Side-chain swaps in a minibinder for pineapple MLP-like protein 423

The target is MLP-like protein 423 from Ananas comosus.

Target sequence: MKTMRGEVVLSIPAKKAWEMFTNNEVLSKIEPDMLASAEYIQGDGTPGSLRLFKLGPALHGYVKESMQRIEKVEPGRCMSYRVVGGELRGMYDPYRVTFSFLPVSGKENEQCIAEWKAEFEPVSPAVPPPEKAKEAALGFLKCFERSQLCI

Starting binder sequence: SSSSRRRERDRELERVRSEIFDTLDRLQDRKPRLRRNPSPANERAVAELEAELLALFRRWFSLADQ

Every structure and binding outcome described here is a computed prediction, not a measurement.

The first mutant carries R17V, which is predicted to make the binder bind far worse. In the parent sequence, Arg17 on the binder's first helix lies against target Gly61, Tyr62 and Lys64, hydrogen bonds to the Tyr62 backbone and forms a salt bridge with target Glu87. The mutant cannot be placed reliably, probably because a short, uncharged valine can supply neither polar interaction.

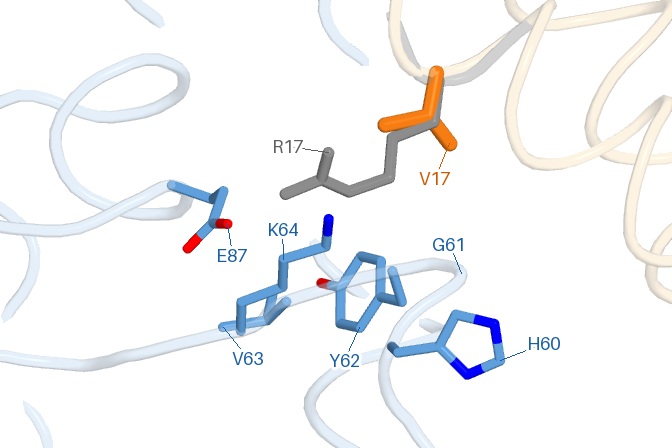
R17V laid onto the parent's pose near target Gly61, Tyr62, Lys64 and Glu87, with the old side chain gray, the new one orange and target residues blue. The close-ups each come from a single predicted structure, whose polar contacts are dashed; the text follows the consensus of the predictions, so the two can differ.

The swap F21R, one turn along the same helix, greatly hurts predicted binding. Binder Phe21 rests against target Glu87 and Met91, and with arginine there no dependable complex emerges. Although arginine might pair with a glutamate, this spot appears to need the ring's broad nonpolar face.

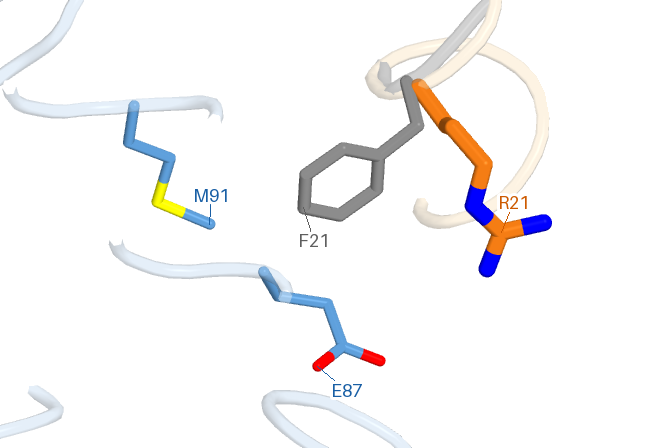
F21R laid onto the parent's pose, with target Glu87 and Met91.

With F21H, modelled binding also moves sharply downward, and the binder's placement is uncertain. Histidine keeps a flat ring but is smaller and more polar than phenylalanine, which suggests that ring shape alone is not enough beside target Met91.

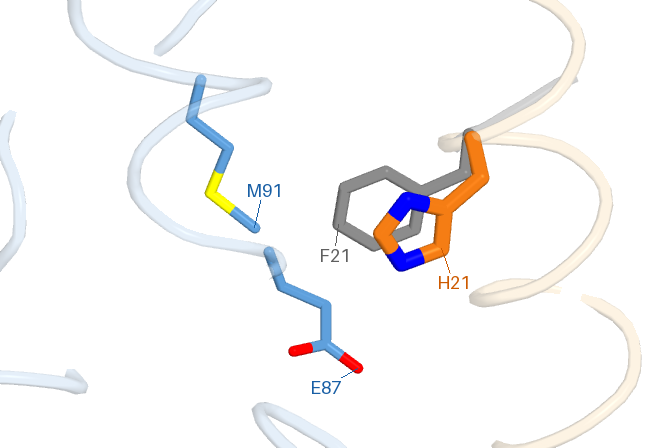
F21H laid onto the parent's pose, with target Glu87 and Met91.

On the binder's second helix, E50K makes the design bind far worse in the prediction. Binder Glu50 hydrogen bonds to target Ser124, whereas the mutant has no well-defined position. Lysine reverses the charge and cannot accept a hydrogen bond from serine, and either change could contribute.

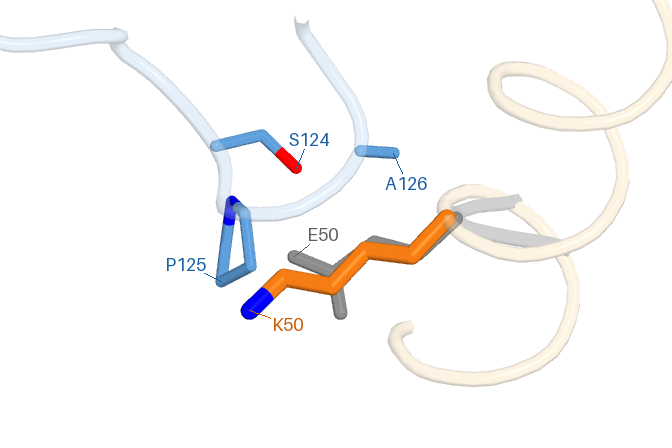
E50K on the parent's pose, beside target Ser124, Pro125 and Ala126.

The next mutant combines R17K and L54R, which together greatly help predicted binding. Binder Lys17 keeps the salt bridge to target Glu87 and the bond to the Tyr62 backbone, adds a bond to the target's His60 backbone, and avoids arginine's close approach to the positive target Lys64. On the second helix, Arg54 settles against target Ala126, which Leu54 only grazed. Binder Phe21 also gains contact with target Gly90, and binder Glu50 with Ala126. This mutant alone cannot divide the credit, and both swaps enter the parent sequence.

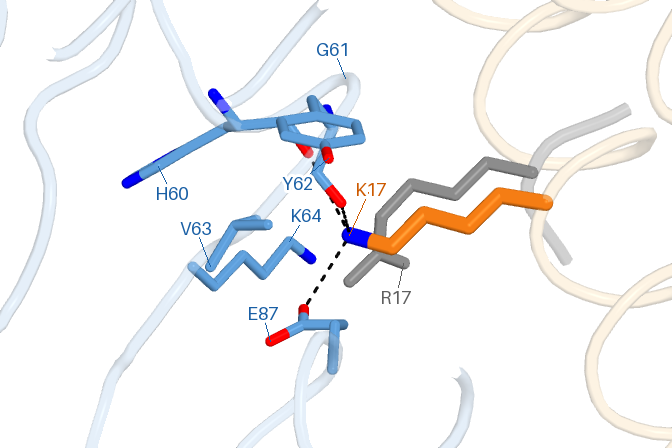
R17K among target His60, Tyr62, Lys64 and Glu87.

After Q28K, computed binding moves upward, and this swap is carried forward too. Neither glutamine nor lysine at this first-helix position makes a lasting contact with the target, so the contacts do not explain the gain.

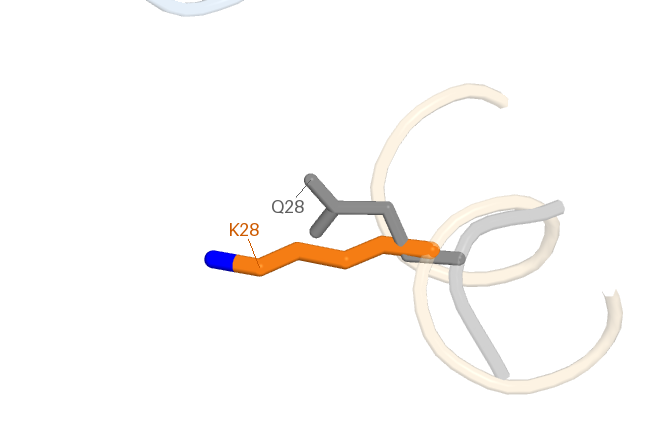
Q28K, with no target residue near enough to be drawn.

The pair L24T and E50D is predicted to make the binder bind far worse. In the parent sequence, first-helix Leu24 skims target Gly90, Met91, Val123 and Val127, while binder Glu50 meets target Ser124 and Ala126. The mutant yields no trustworthy arrangement. Threonine offers less nonpolar surface and aspartate has less reach, but their effects cannot be separated here.

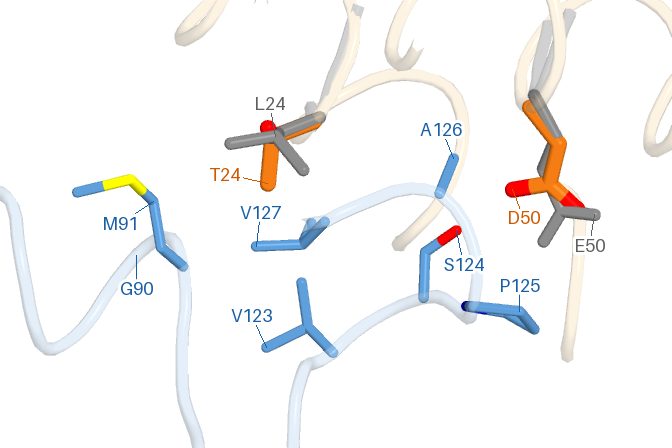
L24T and E50D on the parent's pose, near target Met91, Val123, Ser124 and Ala126.

Restoring arginine with K17R hurts predicted binding. The hydrogen bond to the target's His60 backbone disappears, and the positive charge again sits near target Lys64. Binder Phe21 loses target Gly90, although binder Trp60 gains contacts with target Gly61 and Lys132. Because only one residue changes, the comparison favors Lys17 in its own right, probably because its compact charged tip fits the backbone here with less repulsion.

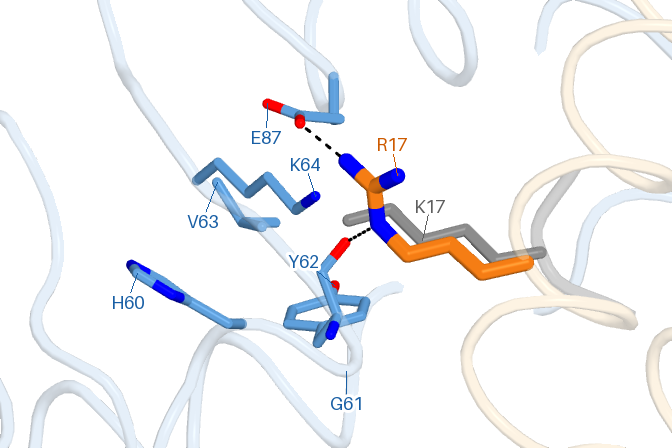
K17R among target His60, Tyr62, Lys64 and Glu87.

With E14W, modelled binding stays about level, and the parent sequence keeps Glu14. This first-helix glutamate forms a salt bridge with target Lys64, while tryptophan merely brushes target His60 and Gly61. The bridge therefore seems to contribute little, as is common for ion pairs exposed to water.

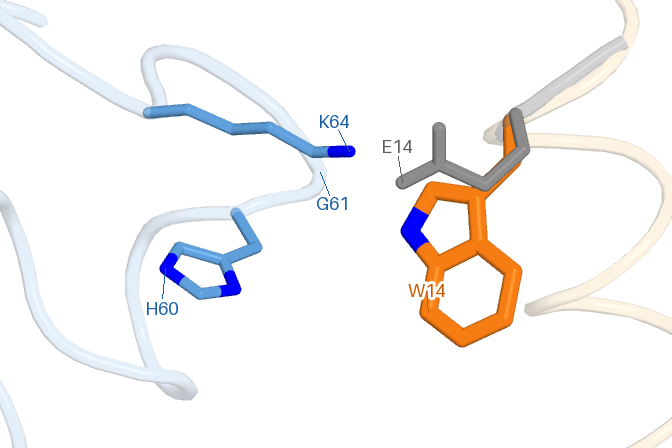
E14W near target His60, Gly61 and Lys64.

Together, K31T and L53V leave the binder binding about as well in the prediction, and neither is kept. First-helix Lys31 has only glancing contact with the target loop from Val123 to Pro125, and threonine has no steady contact. On the second helix, Val53 still meets target Ala126 as leucine did. Binder Leu24 gains firmer contact with target Val123 and Val127, while binder Lys17 loses its packing against target Glu87 and binder Glu50 its bond to target Ser124. These changes may offset one another, and the Ser124 bond appears dispensable in this setting.

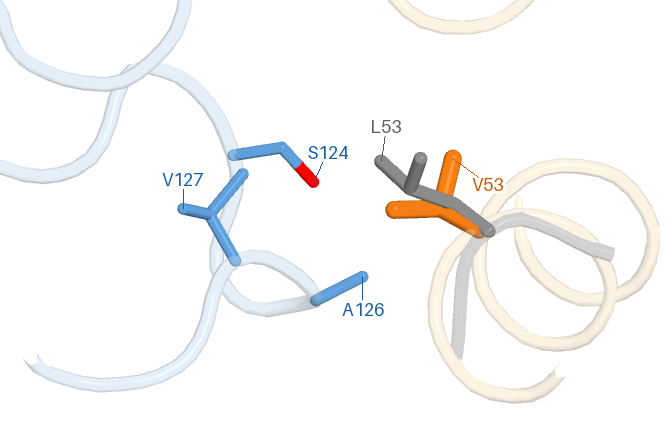
L53V beside target Ser124, Ala126 and Val127.

Combining F21A with L24I severely hurts computed binding. Alanine gives up the ring's contacts with target Glu87, Gly90 and Met91, and binder Lys17 no longer lies closely against Glu87. Binder Ile24 does nestle against target Met91 and Val123, but this neighboring contact apparently cannot replace the missing ring.

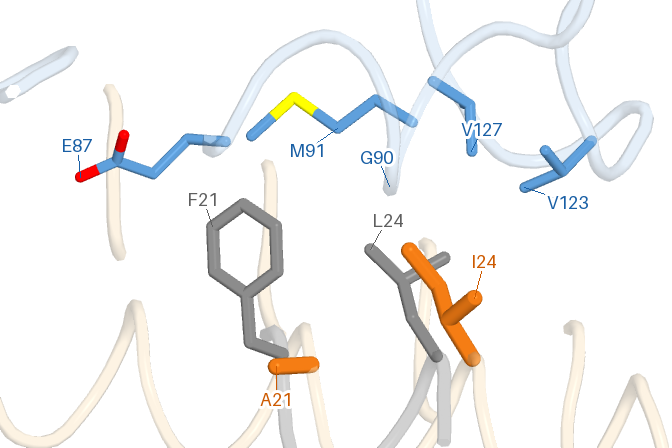
F21A and L24I with target Glu87, Gly90, Met91 and Val123.

After K17A, predicted binding falls far below that of the parent sequence. Alanine only grazes target Gly61, leaving no salt bridge to Glu87 and no bonds to the His60 and Tyr62 backbone. Binder Phe21 also loses target Gly90, while binder Trp60 gains target Lys132. Unlike the bridge made by binder Glu14, the polar network of Lys17 seems central to the interface.

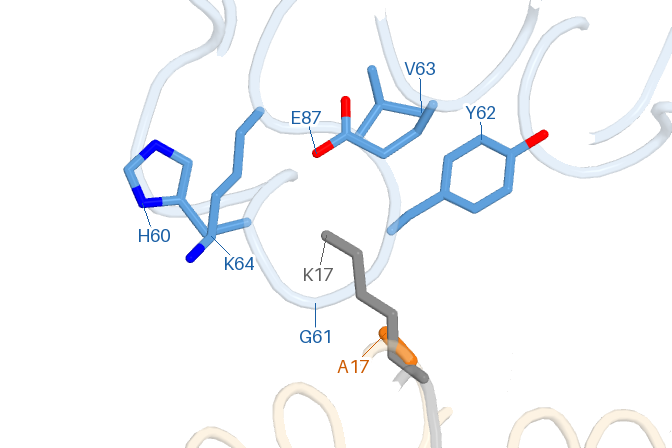
K17A among target His60, Gly61, Tyr62 and Glu87.

The double swap E50D and F57Y is expected to make the binder bind far worse. Second-helix Phe57 sits against the nonpolar target residues Met91, Val127 and Pro128, and the mutant has no reliable placement. A tyrosine hydroxyl could be costly to bury there. However, the shortened acid at binder position 50 also appeared in an earlier losing pair, so tyrosine cannot be singled out.

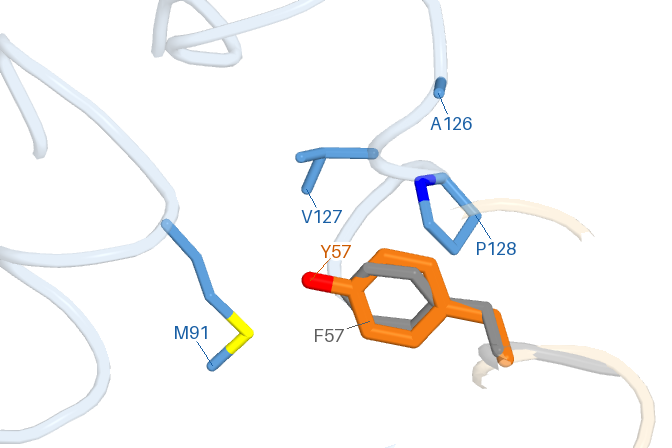
F57Y on the parent's pose, with target Met91, Val127 and Pro128.

Evaluated alone, F21A greatly hurts predicted binding. Contacts with target Glu87, Gly90 and Met91 vanish, and binder Lys17 loses both its packing and its salt bridge with Glu87. Removing the ring is thus damaging without L24I, and Phe21 may also help hold its neighbor's ion pair in place.

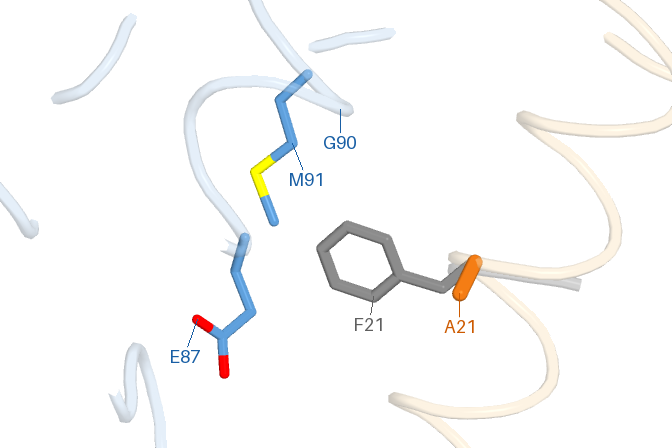
F21A with target Glu87, Gly90 and Met91.

With E50M and R54Q, modelled binding moves steeply downward. Both parent residues lean on target Ala126, and binder Glu50 also bonds to target Ser124. The mutant's position is unresolved. Both replacements are fairly long but neutral, which hints that charge matters along this part of the second helix, though either swap could be responsible.

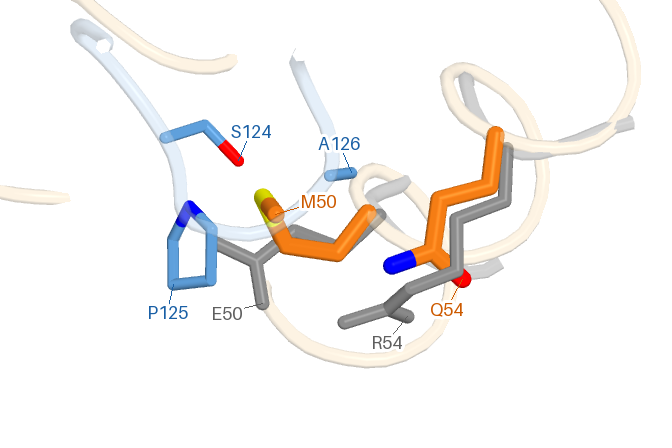
E50M and R54Q on the parent's pose, beside target Ser124, Pro125 and Ala126.

By itself, R54I is predicted to make the binder bind far worse. Binder Arg54 lies against target Ala126, and with isoleucine no convincing complex forms. A long, flexible side chain may reach this loop better than a branched one, consistent with the faint contact of the original leucine. Contact with an alanine does not, however, fully explain so large a loss.

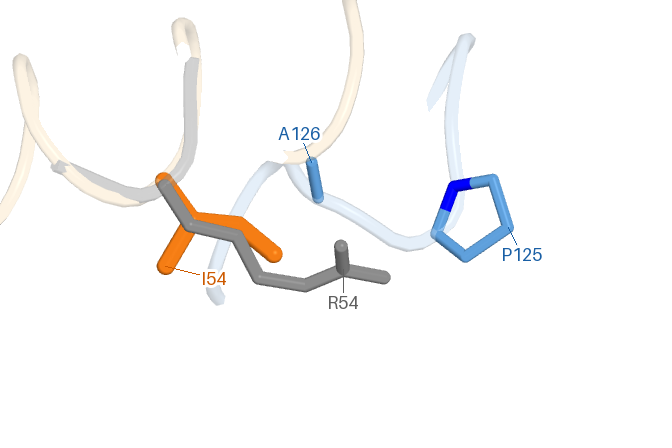
R54I on the parent's pose, beside target Pro125 and Ala126.

Pairing K17W with R54V strongly hurts computed binding. Binder Trp17 still bonds to the target's Tyr62 backbone and rests against Tyr62 and Met91, but it forfeits the His60 bond and the Glu87 salt bridge. Binder Val54 keeps contact with target Ala126. Both positions remain in touch with the target yet lose their positive charge, and either swap may account for the decline.

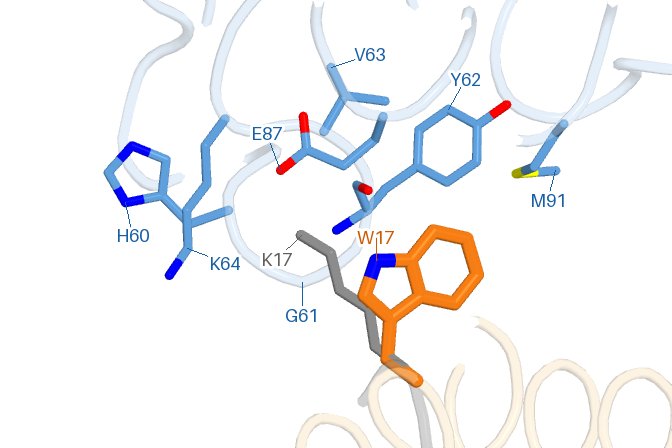
K17W among target His60, Tyr62, Glu87 and Met91.

After A64L, near the end of the binder's second helix, predicted binding moves upward, and the swap is kept. Alanine scarcely reaches target Lys132, whereas leucine fits against target Gly61, Tyr62 and Lys132. Binder Asp65 also gains a salt bridge with Lys132. The larger nonpolar side chain probably fills space that alanine left open and may steady the adjacent ion pair.

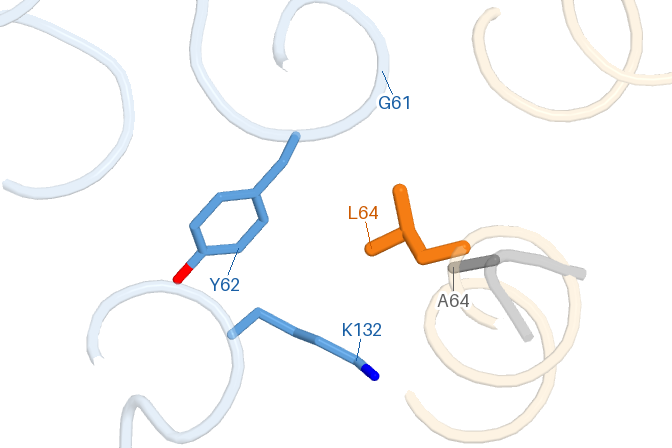
A64L with target Gly61, Tyr62 and Lys132.

The best design overall carries R17K, Q28K, L54R and A64L. It is predicted to bind far better than the starting binder, and its interface is modelled with confidence.

Final binder sequence: SSSSRRRERDRELERVKSEIFDTLDRLKDRKPRLRRNPSPANERAVAELEAELRALFRRWFSLLDQ

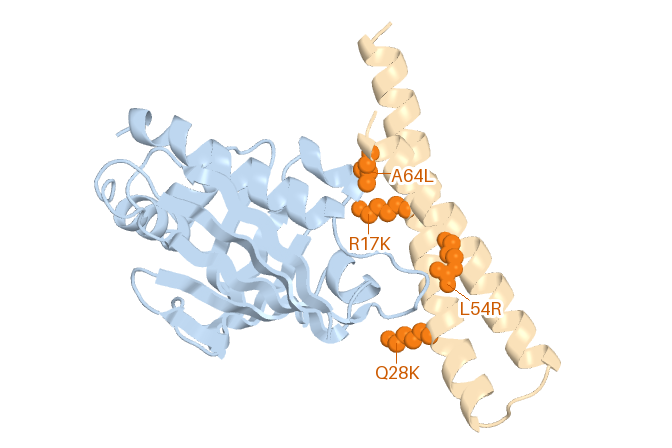
The whole final complex, with the target pale blue, the binder pale orange and side chains that differ from the start as orange spheres.

On the binder's first helix, the predictions favor lysine at position 17, where it joins target Glu87 to the backbone of His60 and Tyr62. Arginine serves less well, and valine or alanine far less. They also favor phenylalanine at position 21, against target Glu87, Gly90 and Met91, where small, polar or charged replacements are best avoided. Lysine is preferred to glutamine at binder position 28 for no evident structural reason, while positions 14, 31 and 53 tolerate the swaps tried.

On the second helix, the predictions favor keeping Glu50 and Arg54 beside the target loop bearing Ser124 and Ala126, and placing a nonpolar leucine at position 64 against target Gly61, Tyr62 and Lys132. Lysine at binder position 50 and isoleucine at 54 are disfavored, as are the other replacements tried for Glu50 and Arg54, though only in paired swaps. Binder Phe57, Trp60 and Phe61 provide an aromatic surface for target Tyr62, Met91, Val127 and Pro128, but none is tested alone, so the case for keeping them rests mainly on their modelled contacts.